Redesigning a minibinder against Hsp33

The target is Hsp33 from Staphylococcaceae, a member of a family of bacterial chaperones activated by oxidative stress. The sequence used here may cover just one domain of the protein.

Target sequence: MKSTVYKYMDQSKAFRIFVIKEDKNTIESDVIGLSSFASILLSQEERISFYFKDINNEKILTTDIYSNHNFTYKIYNDTKCDGLLFVTKSKLKNFGASYNSILEYQSLNLIDNFESYYRQSEQLEVSIFRISNHLIMIQPLPFYNEDDYKTLKSLFYKHLESSLNTLIFTEKINVNFEETV

The binding site lies mostly on beta strands and a neighboring loop, where hydrophobic side chains sit beside acidic ones. Facing it is a helical minibinder of 63 residues.

Starting binder sequence: MTPEEKQALMDRLEYLLMMRVFARAEKRRNPFDGEKRARLRKEIARLSAMIAETERKIAEGDN

The binder meets the target through its first helix. Its M10, E14, L17, M18, V21 and F22 cover a patch that includes the target's I55, L84, F86 and I102. Binder R20 and R24 form salt bridges with target E104, and binder R28 pairs with target D82.

Nothing here is measured: both the structures and the outcomes are computed predictions. Each mutant is built from, and compared with, the best design so far, called the baseline.

1. Binder V21 rests against the target's I55, D82 and E104. Would you rate V21W as positive, negative or null for affinity? Result: Negative, the prediction says. The mutant cannot be placed reliably on the target, so there are no new contacts to read. Tryptophan is far larger than valine and probably does not fit between the helix and the target surface. The starting design remains the baseline.

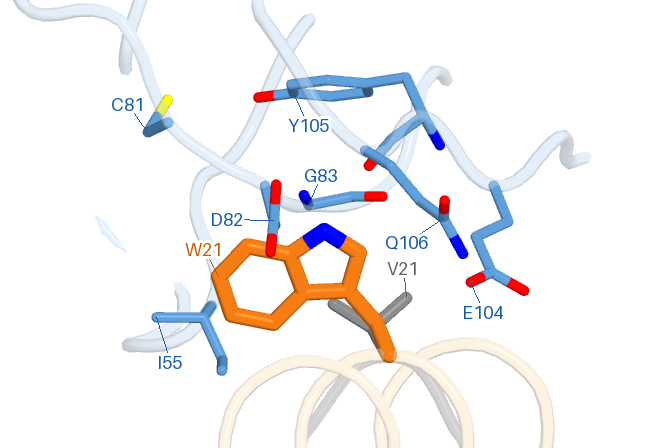
V21W laid onto the baseline pose, with the old side chain in gray, the new one in orange and target residues, including I55, D82 and E104, in blue. Only one of the repeated predictions is pictured each time, with dashes for its possible hydrogen bonds; only those that persist from model to model count as bonds in the text.

2. Binder L17 touches the target's L84 and I102, while R24 lies along target E104 and forms a salt bridge with it. Does a mutant with L17P and R24L hold on more tightly? Result: Seemingly not; its predicted grip loosens. No dependable binding arrangement emerges. Proline tends to break helices and leucine cannot form a salt bridge, so either substitution could be responsible. Neither is kept.

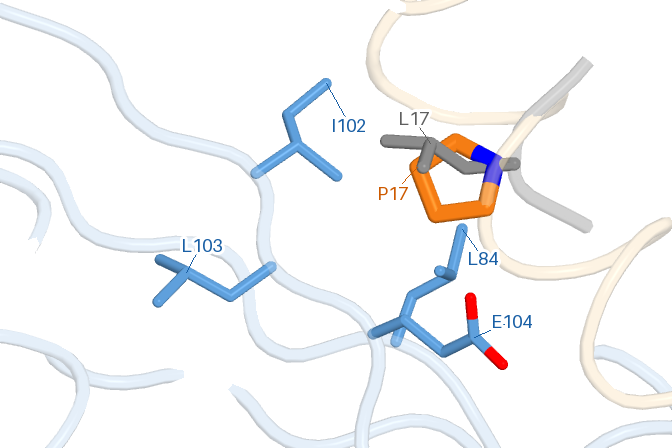
L17P overlaid on the baseline pose beside target L84, I102, L103 and E104.

3. Binder L17, with its contacts to target L84 and I102, now changes alone. In your opinion, does L17M push affinity up or down? Result: Neither direction, it seems from the prediction. Methionine keeps those contacts and also reaches target L103. Elsewhere, binder E14 gains a salt bridge with target K53, and binder M10 loses touch with target N100. A flexible hydrophobic chain of similar size can apparently stand in for leucine, but with no clear gain, the baseline keeps L17.

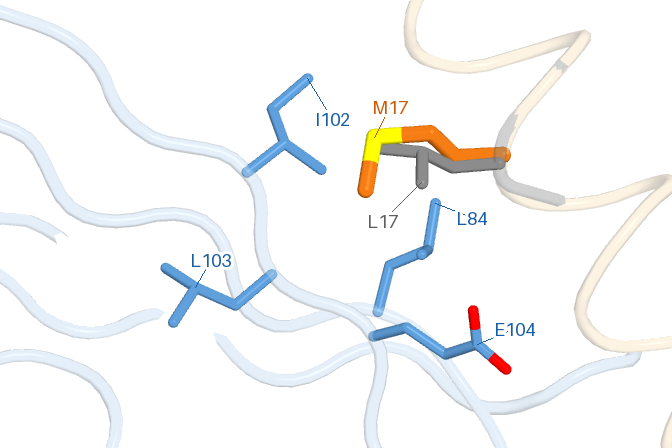
L17M with target L84, I102, L103 and E104.

4. Binder E14 leans on target F86, and binder R24 pairs with target E104. Are E14F and R24K likely to make the binder stickier? Result: No, it is predicted to be less sticky. Its position on the target becomes uncertain, and the mutant is dropped. Lysine preserves the positive charge, whereas phenylalanine replaces an acid with a bulky ring. That makes E14F the more drastic change, though this mutant cannot separate the two.

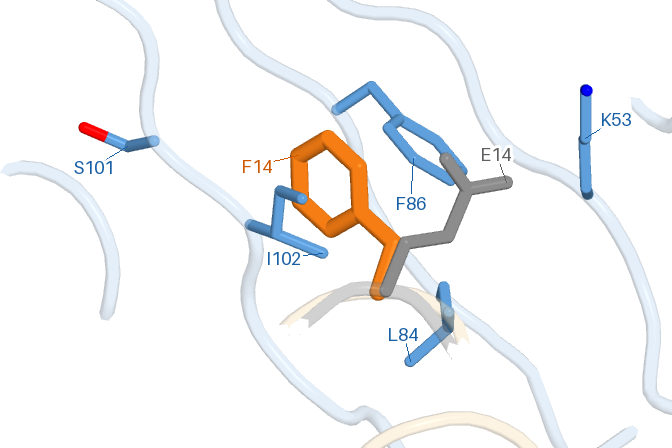
E14F superimposed on the baseline pose near target K53, L84, F86 and I102.

5. Binder M10 contacts the target's N100 and I102, and binder M18 contacts its I55 and L84. Are M10E and M18F together positive, negative or null for affinity? Result: Most likely negative, as modelled. No trustworthy complex forms, and both methionines stay. A charge beside target I102 may be costly, and a rigid ring may fit less easily than a pliable methionine.

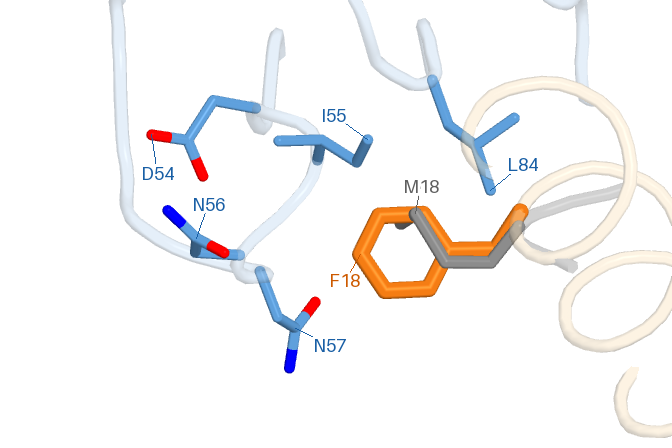
M18F placed on the baseline pose among target D54, I55, N57 and L84.

6. Binder M18 lies against target I55 and L84, while binder R20 bridges to target E104. Do M18V and R20N give a tighter hold? Result: Seemingly not; the computed hold weakens. The mutant has no well-defined placement and is set aside. Valine may be too short to do methionine's job, and neutral asparagine gives up the charge pairing, so both could contribute.

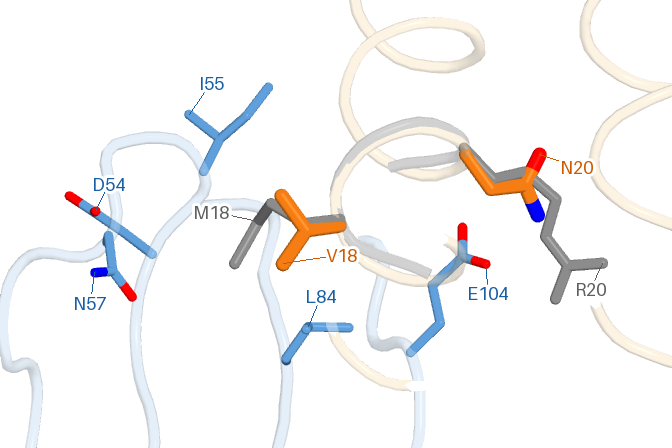
M18V and R20N overlaid on the baseline pose with target I55, L84 and E104.

7. Binder A25 only grazes target D82, the acid with which binder R28 forms a salt bridge. Which way would you expect A25F and R28Y to move affinity? Result: Down, in the prediction. The docking becomes unreliable, and the baseline stands. Two aromatic rings may crowd this end of the interface, and tyrosine cannot supply the positive charge that complements target D82.

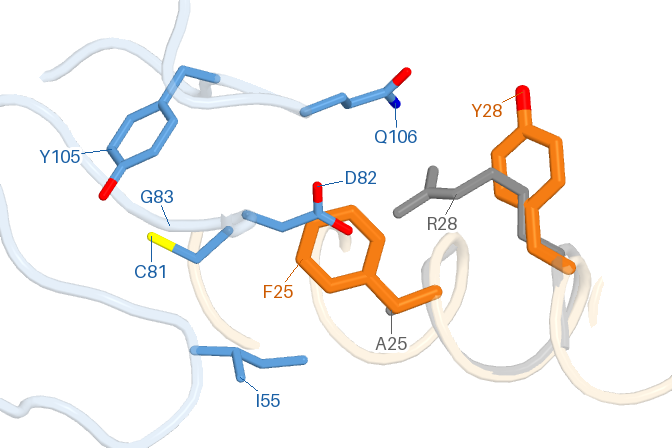
A25F and R28Y laid onto the baseline pose near target I55, D82 and Q106.

8. Binder V21 touches target I55, D82 and E104, and binder R24 pairs with that same E104. Is the binder likely to be stickier with V21N and R24E? Result: No, the model expects it to be less sticky. It finds no convincing way to seat the mutant, and neither substitution is kept. Glutamate would plausibly repel target E104, while asparagine puts a polar group where a hydrophobic one sat.

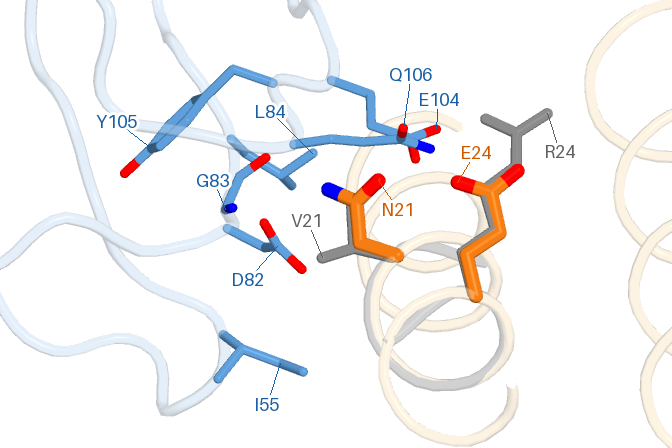
V21N and R24E superimposed on the baseline pose with target I55, D82 and E104.

9. Binder V21 and F22 both contact target I55, with V21 also meeting D82 and E104. How would you rate V21Q plus F22M for affinity: positive, negative or null? Result: Negative, by prediction. The complex is too uncertain to inspect, and the baseline is unchanged. Glutamine is longer and more polar than valine and may be hard to bury, but its effect cannot be separated from that of F22M.

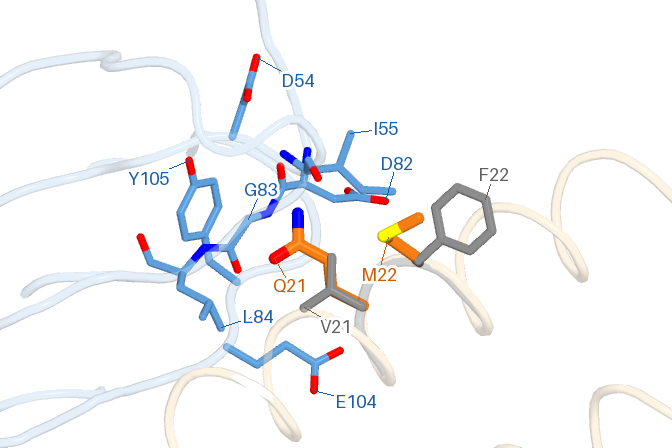
V21Q and F22M placed on the baseline pose beside target I55, D82, L84 and E104.

10. Binder R24 and R28 form salt bridges with target E104 and D82, respectively. Does a mutant carrying R24Y and R28Y grip more tightly? Result: Apparently not; its modelled grip slackens. It settles into no clear position and is discarded. Tyrosine can donate a hydrogen bond but is neutral, so lost attraction to the target's acids is a likely explanation.

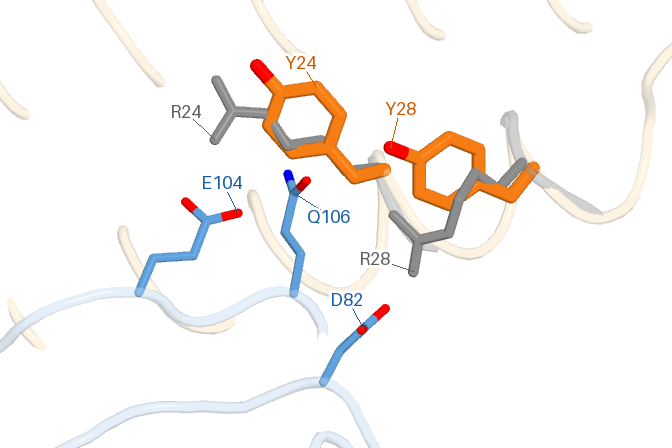
R24Y and R28Y overlaid on the baseline pose with target D82, E104 and Q106.

11. Binder L17 sits against target L84 and I102, and binder F22 against target I55. Do you think L17N and F22Y send affinity up or down? Result: Down, according to the model. No reliable contacts can be read, and the pair is dropped. Both substitutions bring polar groups to hydrophobic partners, where they might shed water without gaining hydrogen bonds in return.

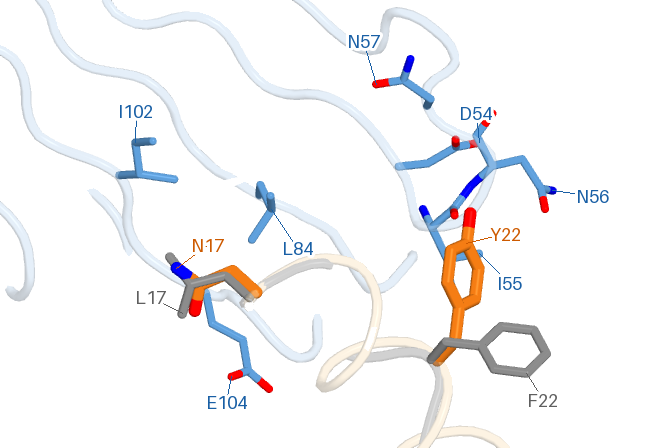
L17N and F22Y laid onto the baseline pose near target I55, L84 and I102.

12. Binder L17 reaches across to target L84 and I102. Is L17V alone likely to make the binder stickier? Result: No, it is computed to be less sticky. Even this modest change leaves the binding geometry in doubt, so leucine stays. Since methionine is tolerated here, hydrophobicity alone seems insufficient: valine has less reach than either, and its branching next to the backbone suits a helix less well.

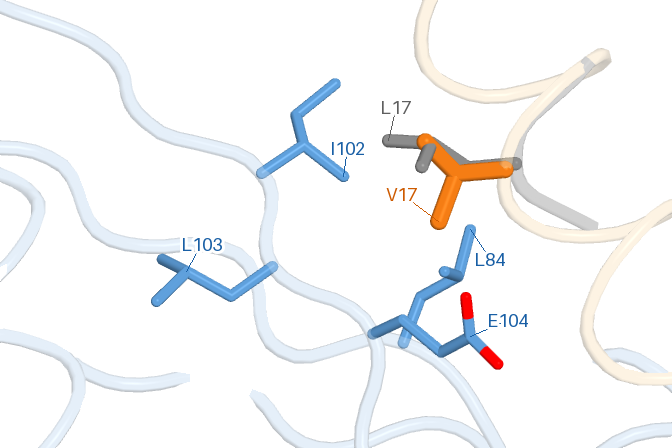
L17V superimposed on the baseline pose with target L84, I102, L103 and E104.

13. Binder L17 contacts target L84 and I102, and binder R28 pairs with target D82. Is L17V combined with R28E positive, negative or null for affinity? Result: Negative is the prediction. The mutant lacks a credible placement and is not kept. L17V is already unfavorable alone, so the cost of R28E is unknown, although an acid facing target D82 would be expected to repel it.

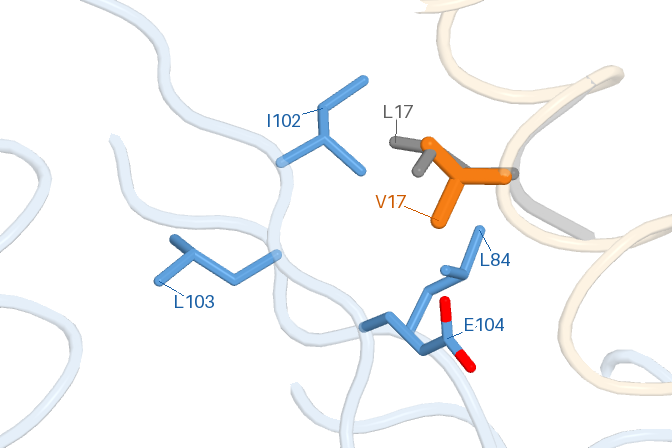
L17V from this double mutant, overlaid on the baseline pose beside target L84 and I102.

14. Binder L17 covers target L84 and I102, while binder F22 touches target I55. Do L17K and F22M tighten the binder's hold? Result: Seemingly not; the predicted hold is looser. The model cannot say where the mutant sits, and the baseline remains. Lysine has length, but burying its charge against hydrophobic residues is probably costly. The share due to F22M is unresolved.

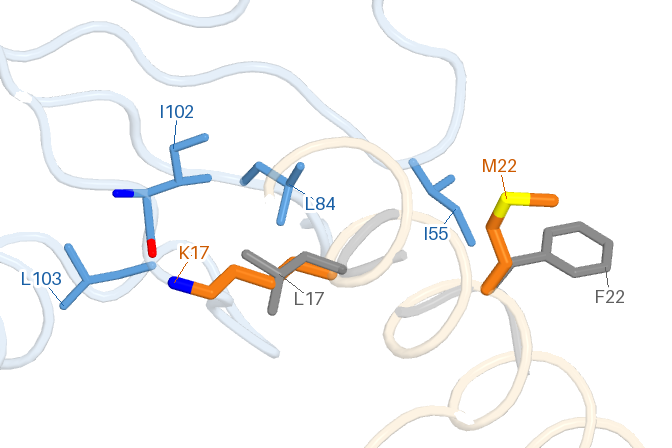
L17K and F22M placed on the baseline pose with target I55, L84, I102 and L103.

15. Binder A8, on the first helix, has no consistent contact with the target, whereas R24 lies against target E104 in a salt bridge. What is your guess for A8E with R24K: affinity up or down? Result: Up, as predicted by the model, and this mutant becomes the baseline. K24 preserves both the packing and the salt bridge, and E8 still makes no lasting contact. The contacts therefore do not explain the gain, and neither substitution can take sole credit. That lysine is accommodated here does suggest E14F was the trouble in mutant 4.

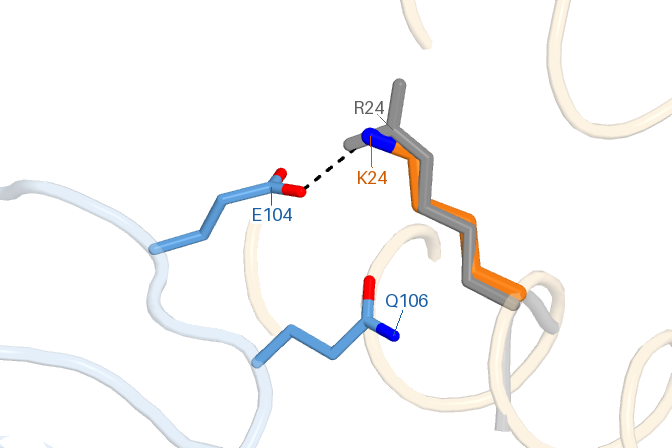
R24K with target E104 and Q106.

16. In the new baseline, binder A25 just brushes target I55 and D82, and binder E55, on the second helix, has no regular partner on the target. Are A25M and E55K likely to make the binder stickier? Result: Yes, it is predicted to be stickier, and both are carried forward. M25 now nestles against target I55 and D82, while binder V21 loses its contact with D82. Binder K55 does not engage the target steadily. Methionine plausibly fills space that alanine left open, though E55K could help through overall charge or the binder's own fold.

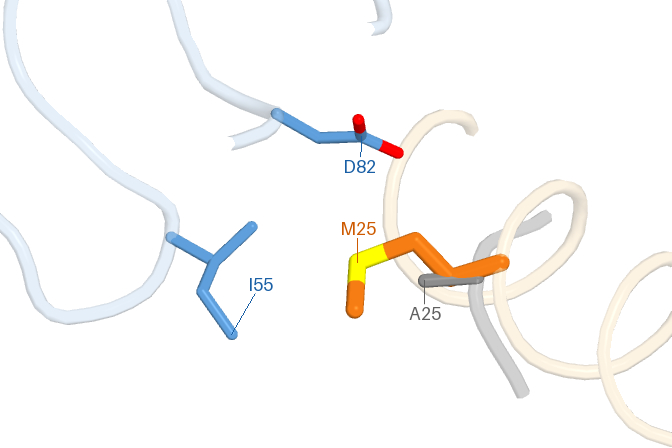
A25M with target I55 and D82.

17. Binder F22 rests on I55 in the target's loop. Would you call F22L positive, negative or null for affinity? Result: Most likely positive, as computed, and F22L joins the baseline. Leucine touches the same target residue, so no new partner accounts for the improvement. A smaller aliphatic side chain may simply fit better there, particularly now that binder M25 also meets target I55.

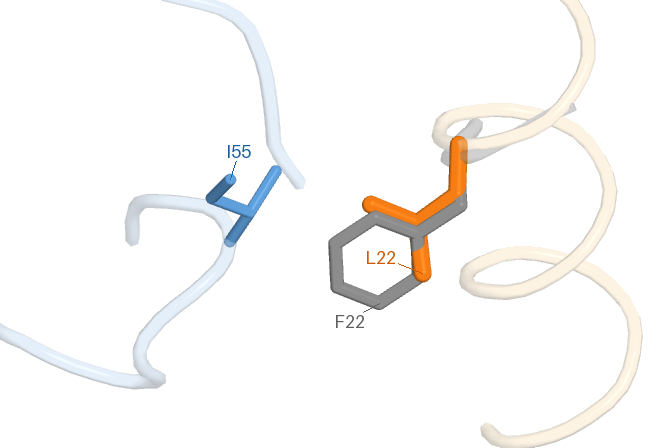
F22L with target I55.

18. Binder E14 lies against target F86. Does the E14K mutant hold on to the target more tightly? Result: Seemingly not; its predicted grip loosens greatly, and E14 stays. Lysine still touches F86, which points toward charge as the cause. Target K53 is close enough to pair with E14 in mutant 3, so a lysine here may turn attraction into repulsion. That remains an inference, as the salt bridge is not seen in the baseline.

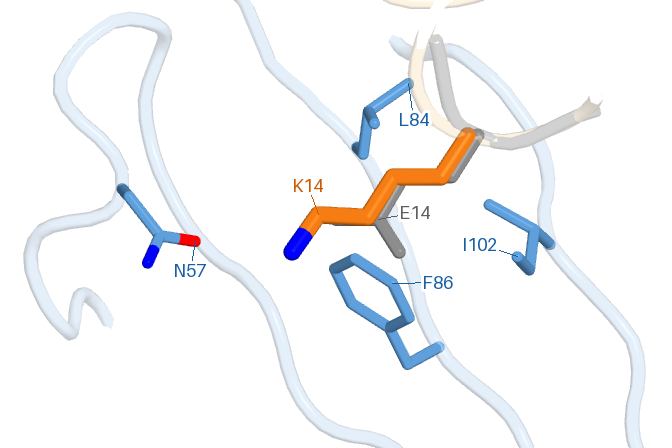
E14K with target N57, L84, F86 and I102.

The best design is mutant 17, which carries A8E, F22L, R24K, A25M and E55K. It is predicted to bind far better than the starting design, and its interface is modelled with confidence.

Final binder sequence: MTPEEKQELMDRLEYLLMMRVLAKMEKRRNPFDGEKRARLRKEIARLSAMIAETKRKIAEGDN

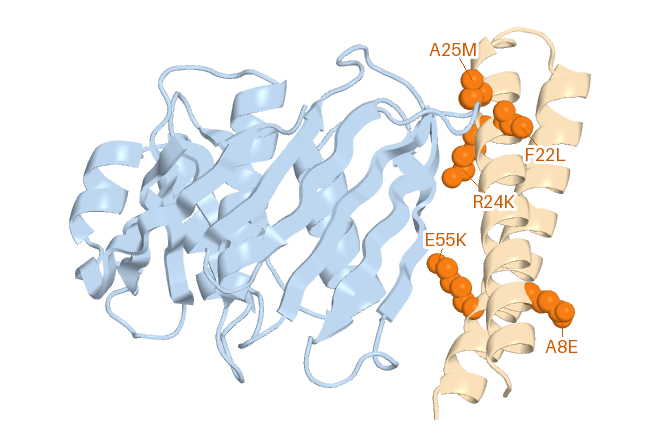
The whole final complex, with the target in pale blue, the binder in pale orange and side chains that differ from the start as orange spheres.

The predictions favor a helix that lays a well-fitted hydrophobic stripe across this target. In the final design, binder M10 meets target N100 and I102, L17 meets I102, M18 meets I55 and L84, and V21 lies against E104. Binder L22 and M25 gather around target I55, with M25 also reaching D82. Size matters along this stripe: position 17 does best with leucine or methionine, position 21 prefers valine to tryptophan, and position 22 prefers leucine to phenylalanine. The case for M25 is less direct because it arrives with a second substitution.

Around the stripe, the predictions favor complementary charges: positive side chains at binder positions 20 and 24 for target E104 and at 28 for target D82, with glutamate retained at position 14 beside target F86. The clearest things to avoid in the binder are lysine at 14, valine at 17 and tryptophan at 21, each unfavorable alone. With less certainty, the double mutants also argue against proline within the helix, polar residues in the hydrophobic stripe, and removing or reversing the positive charges that face the target's acids.